# Reading an antibody interface on myomesin-3

The surface our antibody covers is a stretch of loops and strand edges on a fibronectin type-III domain of human myomesin-3. A proline-containing loop runs through the middle, with a largely nonpolar patch on one side and charged residues on the other. All the structures and binding outcomes we discuss come from a prediction model, not from the bench.

Here is the target: PPYDVRASEVRATSLVLQWEPPLYMGAGPVTGYHVSFQEEGSEQWKPVTPGPISGTHLRVSDLQPGKSYVFQVQAMNSAGLGQPSMPTDPVLLEDK

And here is the starting Fv: VH: EVQLVESGGGLVKPGGSLKLSCAASGFTFSDSWMSWVRQTPEKRLEWVAMIYEDGDSKYYPDSVKGRFTISRDNAKNTLYLQMSSLRSEDTAMYYCARFRQAQGLHYWGQGTLVTVSS VL: DIQMTQSPASQSASLGESVTITCLASQTVHQFVAWYQQKPGKSPQLLIYAANFLADGVPSRFSGSGSGTKFSFKISSLQAEDFVSYYCQQQFSRSWTFGGGTKLEIK

In silico complex, binder last:
Amino acid sequence: PPYDVRASEVRATSLVLQWEPPLYMGAGPVTGYHVSFQEEGSEQWKPVTPGPISGTHLRVSDLQPGKSYVFQVQAMNSAGLGQPSMPTDPVLLEDK
Amino acid sequence: EVQLVESGGGLVKPGGSLKLSCAASGFTFSDSWMSWVRQTPEKRLEWVAMIYEDGDSKYYPDSVKGRFTISRDNAKNTLYLQMSSLRSEDTAMYYCARFRQAQGLHYWGQGTLVTVSS
Amino acid sequence: DIQMTQSPASQSASLGESVTITCLASQTVHQFVAWYQQKPGKSPQLLIYAANFLADGVPSRFSGSGSGTKFSFKISSLQAEDFVSYYCQQQFSRSWTFGGGTKLEIK
């Protein structure tokens, strides 16, 4: 799975999420990543983007200020989605 | 609240050029991914271009790659589509669309018509 | 390019009925399918994303399902305003493609 998932550039409604590609990808090369989020206290994971992205960073927007979010990342290859990363610690949306 | 207003459409001859604009308001334009999508006279929807918030990451289908350039001016809250080497199959209503990151192409403008004809 | 084959091209139904529209992808797109509604003279409006999530503000009578290559979109308890056109779209590849559309007509 991807690792070292971390948030930076936290603003009132957005943040930058970064991660490292997986060390092992048994079924083949990584073709993309699926990013999901969960509001703190919720057990539901929701997609961040409508489809996979190809980089290892993403600006996540349209978040609610004053809320905390948890993120996870799954690598994708030709066989499908891999195991999710460890979730981040809760990230509070606040202006810098 | 979110408003997207396209302009710059019109009649143009094959081989010609045209630049479309999309004026945006009601959201933080500089944080948003933007896209152009067109609808042909046969009512088929075709994705045309996408640009990330930084203005540097741009993506196109093969049908327009090399002929169309998407760009943005974050200071003016405006998205652009420069079209060149236009063909009759480029005739369509061109929509400006904004990503809402969890939900993709959530907001669309009203469209501007491009007709490519002799 | 990944082709999205949408069926039927048109469908008749009565108020209060349920209808299902199908899209078949030419290769797996996993769950990355969206569904749009388009009223005459208007731009498309997003209804469903990631196969089965409702977009904000969309009534619960709309639903989506599927994964891989076969996707379904269902409208329960049809209202008068629902007799318009619908499109699927795959968002898995960088070359996004739409289905051919389905026009829903009142019987």

Numbering is sequential along each chain, not by an antibody scheme. Binder residues carry a VH or VL label; unlabelled residues belong to the target. Each candidate is made from, and compared with, the best design so far, which we call the baseline.

## 1. VH F99H

With F99H in CDR-H3, the antibody is predicted to bind more tightly. VH Phe99 rests against Pro50, whereas the histidine only brushes Pro50 and Asp62. The gains lie elsewhere: VH Asp31 adds a hydrogen bond to Ser14, and VH Gln101 reaches Phe37 while moving its hydrogen bond from the backbone of Arg59 to that of Ser61. Perhaps the smaller, polar ring lets the loop settle differently. This becomes the baseline.

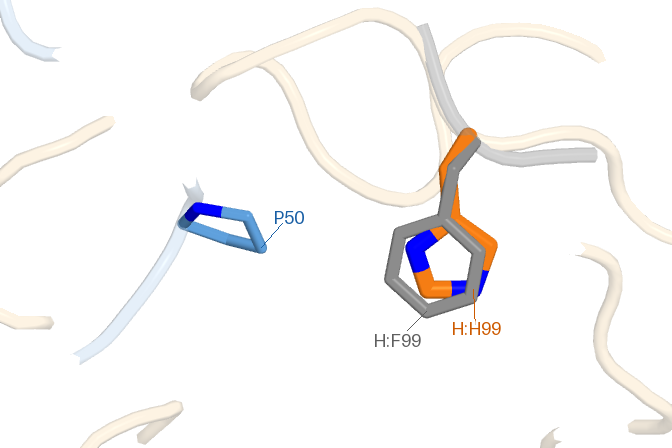
VH F99H beside Pro50, with the old side chain in gray, the new one in orange and target residues in blue. Only one of the repeated predictions is pictured each time, with dashes for its possible hydrogen bonds; the discussion ignores those that don't recur across predictions.

## 2. VH Y59F

Y59F, in CDR-H2, leaves predicted binding essentially unchanged. VH Tyr59 only grazes Ser54, and without the hydroxyl there is no consistent contact. VH Gln101 also leaves Phe37, so neither interaction looks decisive. We keep the baseline.

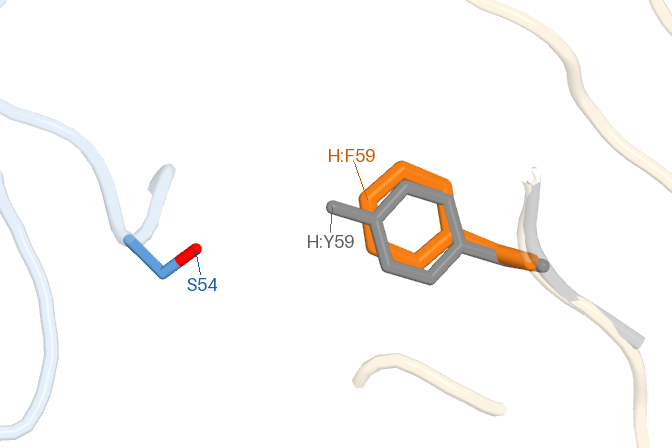
VH Y59F near Ser54.

## 3. VH G104L

By the model, G104L in CDR-H3 makes binding neither more nor less likely. Leucine leans on Pro50, which the glycine hardly reaches. VL Phe32 gains Pro50 and VH Gln101 gains Val48, but VL Trp96 loses Pro50 and VH Trp33 loses Thr49. The trade appears even, and the baseline stays.

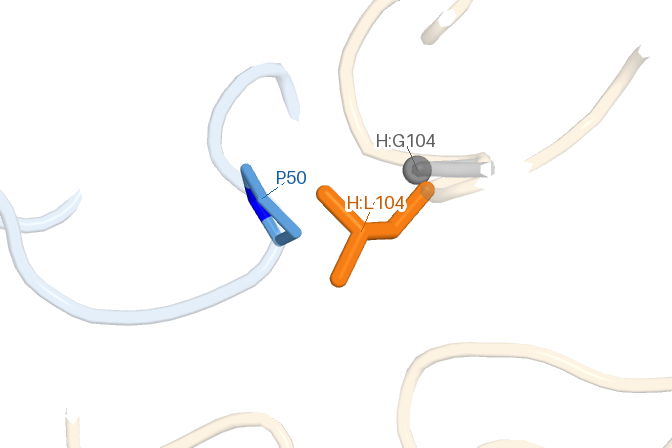
VH G104L next to Pro50.

## 4. VL F32I

The CDR-L1 mutation F32I is predicted to bind far more weakly. VL Phe32 lies against His34, Gly51, Pro52 and Met76; with isoleucine, the model cannot place the antibody reliably. A flat ring suits the exposed backbone of a glycine and the face of a proline, and a short, branched chain probably cannot cover them. We keep the phenylalanine.

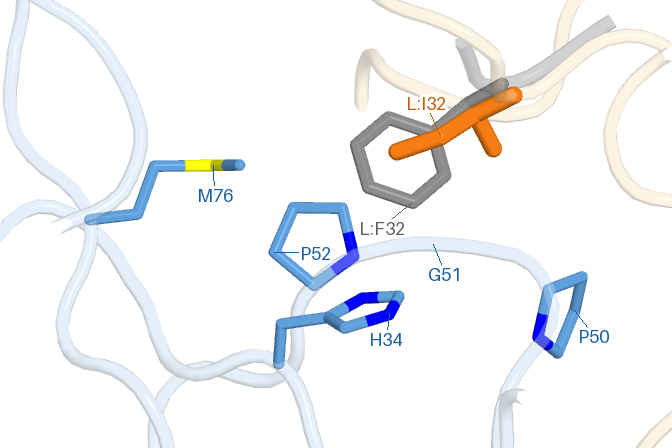
VL F32I among His34, Pro50, Gly51, Pro52 and Met76.

## 5. VH W33Y, VL H30L and VL Q91M

Combining W33Y in CDR-H1, H30L in CDR-L1 and Q91M in CDR-L3 makes binding much less likely, by the model. VL Leu30 still meets Met76, and VL Met91 still meets Pro50. But the smaller VH Tyr33 keeps Leu58 and gives up Thr49, while VL Phe32 loses Met76, VL Trp96 loses Pro50 and VH Gln101 loses Phe37. Thinner packing may be the cause, though we cannot single out a mutation. The baseline holds.

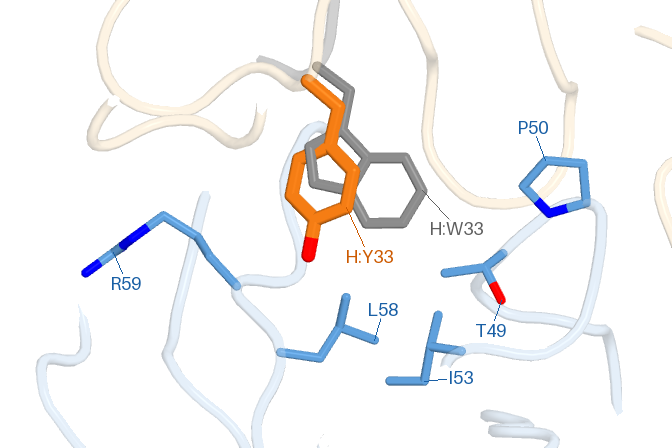
VH W33Y with Thr49, Pro50, Ile53, Leu58 and Arg59.

## 6. VH H99F, VH A102S and VL Q31L

Here H99F and A102S in CDR-H3 join Q31L in CDR-L1, and the candidate is predicted to bind more weakly. VH Phe99 returns to Pro50. VH Ser102 retains the backbone hydrogen bond to Val48 but swaps alanine's packing along Pro47, Val48 and Thr49 for Phe37. VL Leu31 drops the glutamine's faint contacts with His34 and Leu81. VH Gln101 loses Phe37 and its Ser61 bond, consistent with undoing candidate 1, although that reversal is not isolated. We carry nothing forward.

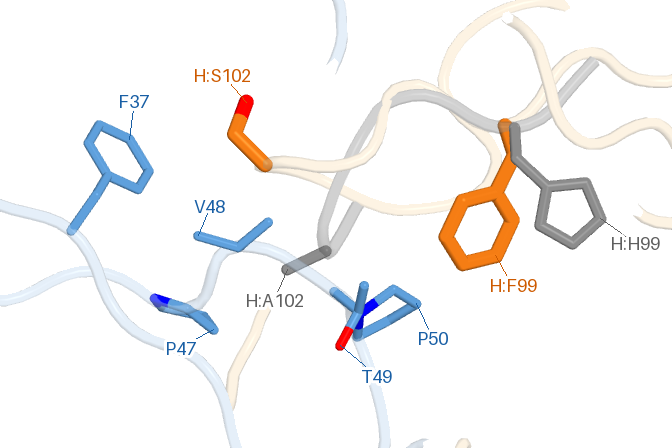
VH A102S and H99F alongside Phe37, Pro47, Val48, Thr49 and Pro50.

## 7. VH R98Y, VL F32L and VL F53I

R98Y in CDR-H3, F32L in CDR-L1 and F53I in CDR-L2 together give much weaker predicted binding. VH Tyr98 offers Asp62 a neutral hydrogen bond in place of a salt bridge. VL Leu32 touches His34 and Pro47, abandoning Gly51, Pro52 and Met76, and VL Ile53 moves from Pro47 to Gln44. Losing either the charge pair or the aromatic rings could matter. The baseline stands.

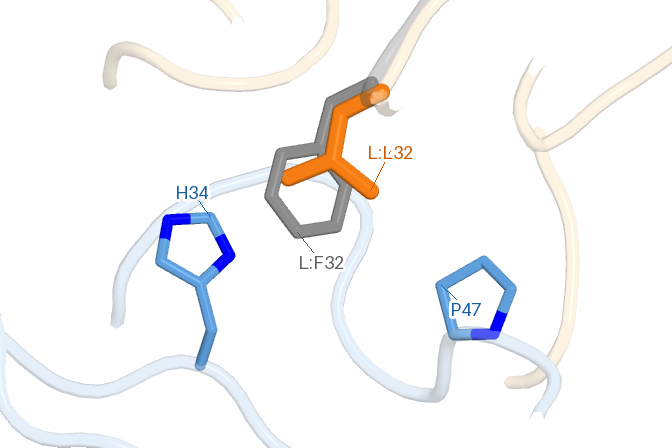
VL F32L with His34 and Pro47, the old binder superimposed on the new pose.

## 8. VH R100N, VH Q101R and VL F32L

Binding is far less likely, by the model, when R100N and Q101R in CDR-H3 accompany F32L. In the baseline, VH Arg100 lies against Asp62, and the amide of VH Gln101 bonds to the backbone of Ser61 and Asp62. No dependable complex emerges for the candidate. Arginine may fit poorly in that amide's place, but the missing VL ring could be enough. We discard all three.

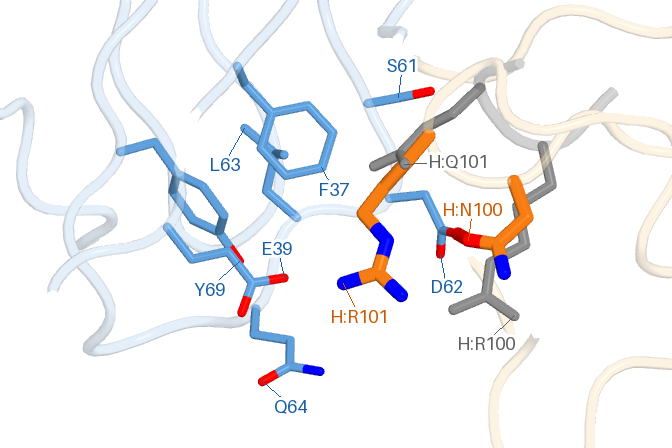
VH Q101R and R100N near Phe37, Glu39, Ser61, Asp62, Leu63, Gln64 and Tyr69.

## 9. VH Y52W, VL F32L and VL F92V

With Y52W in CDR-H2, F32L, and F92V in CDR-L3, we get a candidate predicted to bind far more weakly. VH Tyr52 only skims Ile53, but VL Phe32 and VL Phe92 both cover Pro52 and Met76. Removing both rings plausibly strips that patch of its partners. The model finds no convincing arrangement, so the tryptophan cannot be judged. The baseline remains.

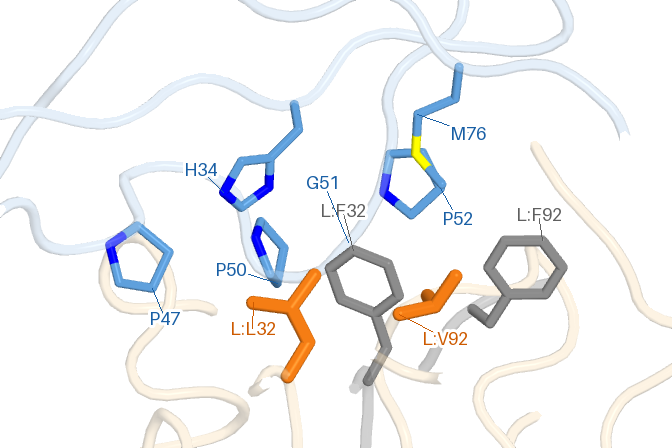
VL F32L and F92V around His34, Pro47, Pro50, Gly51, Pro52 and Met76.

## 10. VL H30W

H30W in CDR-L1 makes the antibody more likely to bind, by the model. VL His30 contacts Met76; tryptophan keeps that contact and extends over Ala79 and Gly80. Such small residues leave an open surface that a broad indole ring can cover, which probably explains the gain. We adopt this as the baseline.

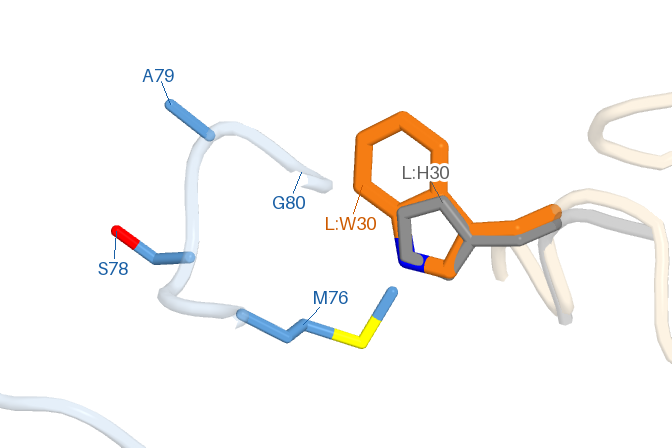
VL H30W beside Met76, Ser78, Ala79 and Gly80.

## 11. VH A102G, VL Q91R and VL F92Y

The combination of A102G in CDR-H3 with Q91R and F92Y in CDR-L3 is predicted to bind more tightly. VH Gly102 gives up alanine's packing but adds a backbone hydrogen bond with Pro47 to the one with Val48; its flexibility may let the backbones approach. VL Arg91 stays against Pro50, VL Tyr92 preserves a ring over Pro52 and Met76, and VL Phe53 gains Gln44. We cannot divide the credit, and all three enter the baseline.

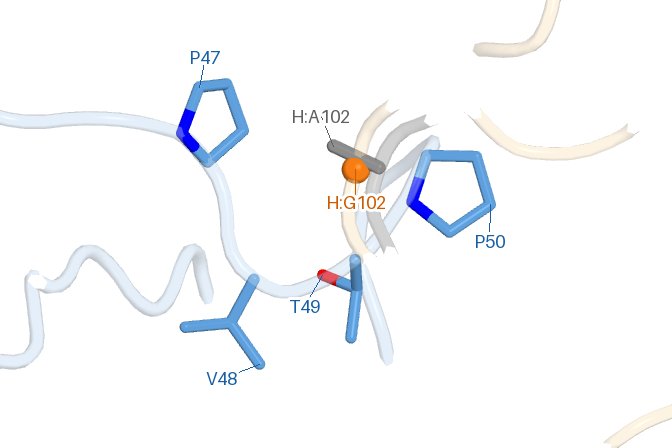
VH A102G along Pro47, Val48, Thr49 and Pro50.

## 12. VH D31Y, VH G102N and VL F32L

D31Y in CDR-H1, G102N in CDR-H3 and F32L yield far weaker predicted binding. VH Asp31 normally forms a salt bridge with Arg11, bonds to Ser14 and touches Arg59, a basic setting that suits a carboxylate. Tyrosine removes that charge, asparagine may crowd the backbone pairing, and the VL ring is gone. With no trustworthy pose, these remain possibilities. We stay with the baseline.

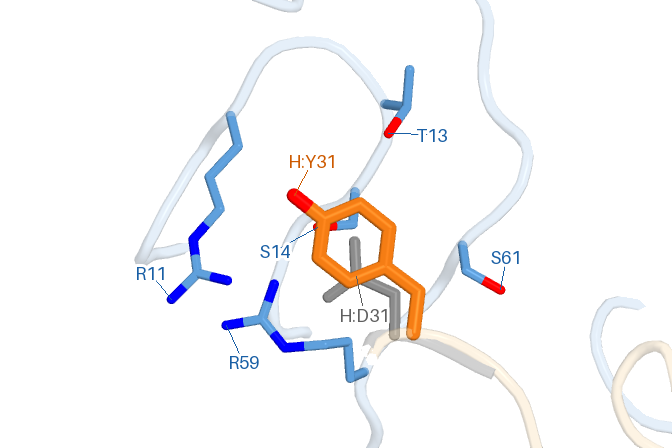
VH D31Y near Arg11, Thr13, Ser14, Arg59 and Ser61, with the variant overlaid on the earlier design's pose.

## 13. VH T28N, VL F32L and VL Y49N

Take T28N in CDR-H1, F32L, and the framework mutation Y49N, and the model considers binding much less likely. VH Thr28 scarcely reaches Thr13, while VL Tyr49 rests on Pro47. The candidate has no well-defined pose, plausibly because both VL mutations take rings away from the central loop. The baseline is unchanged.

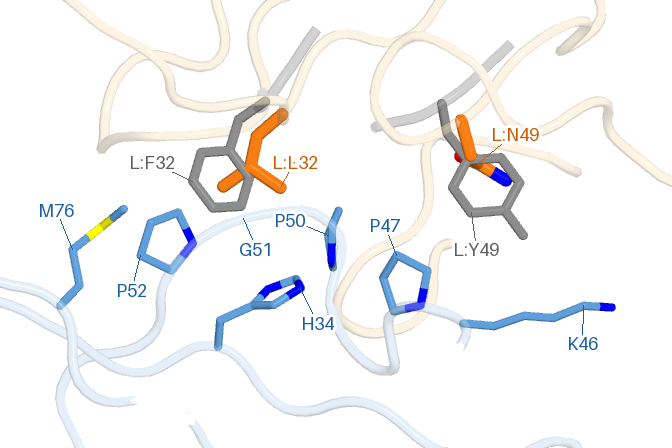
VL F32L and Y49N with His34, Lys46, Pro47, Pro50, Gly51, Pro52 and Met76, the variant overlaid on the earlier design's pose.

## 14. VH G104V

G104V in CDR-H3 is predicted to bind much more weakly. Valine presses on Pro50, much as leucine does in candidate 3. Now, however, VH Gln101 leaves Phe37 and exchanges its bonds to the Ser61 and Asp62 backbone for one to Arg59. Since leucine is tolerated, bulk alone seems an unlikely cause. Branching close to the backbone may distort the loop, though the baselines also differ. We keep the glycine.

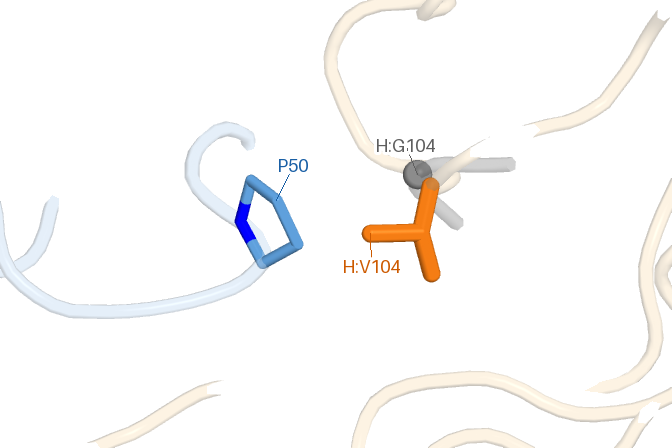
VH G104V next to Pro50.

## 15. VH E53P

With E53P in CDR-H2, binding becomes less likely, by the model. VH Glu53 lies against Arg59, whereas proline makes no lasting target contact. The mutation removes a negative charge beside an arginine and restricts the backbone, and either could contribute. The glutamate stays.

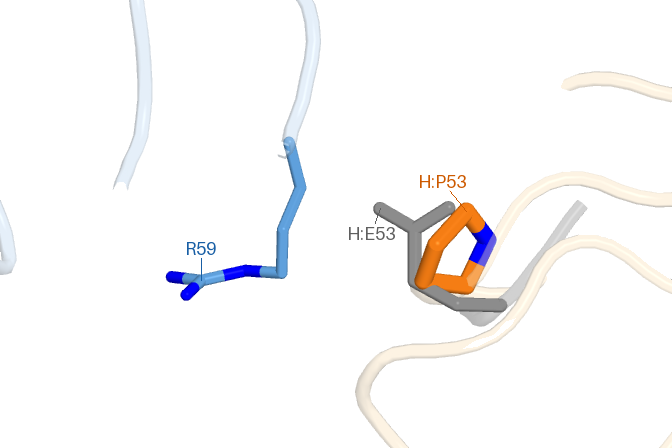
VH E53P near Arg59.

## What this target asks of a binder

Our best design is candidate 11, carrying VH F99H and A102G with VL H30W, Q91R and F92Y. It is predicted to bind far more tightly than the starting antibody, with a confidently modelled interface.

Here is its sequence: VH: EVQLVESGGGLVKPGGSLKLSCAASGFTFSDSWMSWVRQTPEKRLEWVAMIYEDGDSKYYPDSVKGRFTISRDNAKNTLYLQMSSLRSEDTAMYYCARHRQGQGLHYWGQGTLVTVSS VL: DIQMTQSPASQSASLGESVTITCLASQTVWQFVAWYQQKPGKSPQLLIYAANFLADGVPSRFSGSGSGTKFSFKISSLQAEDFVSYYCQQRYSRSWTFGGGTKLEIK

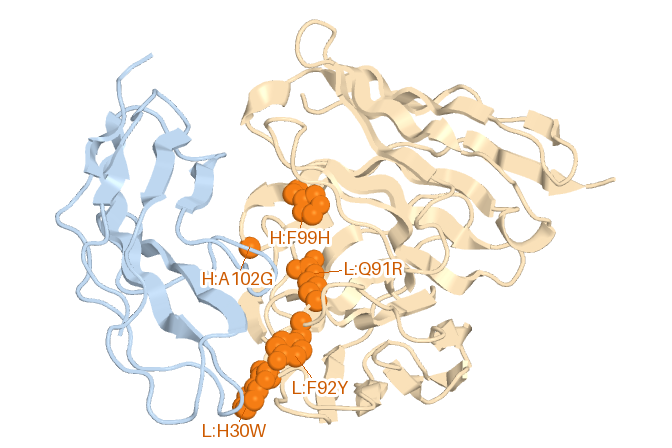
The final complex, with the target in pale blue, the binder in pale orange and side chains that differ from the start as orange spheres.

The predictions favor aromatic rings over the nonpolar surface: VL Phe32 on Gly51, Pro52 and Met76, VL Tyr92 beside it, and VL Trp30 extending to Ala79 and Gly80. VL Tyr49 and VL Phe53 cover Pro47, while VH Trp33, VL Arg91 and VL Trp96 surround Pro50.

On the polar side, the favored design pairs VH Asp31 with Arg11, VH Glu53 with Arg59 and VH Arg98 with Asp62. In CDR-H3 it has VH His99, the VH Gln101 amide bonding to the backbone of Ser61 and Asp62, and VH Gly102 pairing with the backbone of Pro47 and Val48. Several of these roles are inferred from contacts, without a mutation that isolates them.

The predictions argue against valine at VH 104, proline at VH 53 and, above all, an aliphatic side chain at VL 32. Isoleucine there sharply weakens predicted binding on its own, and so does every combination containing leucine at that position.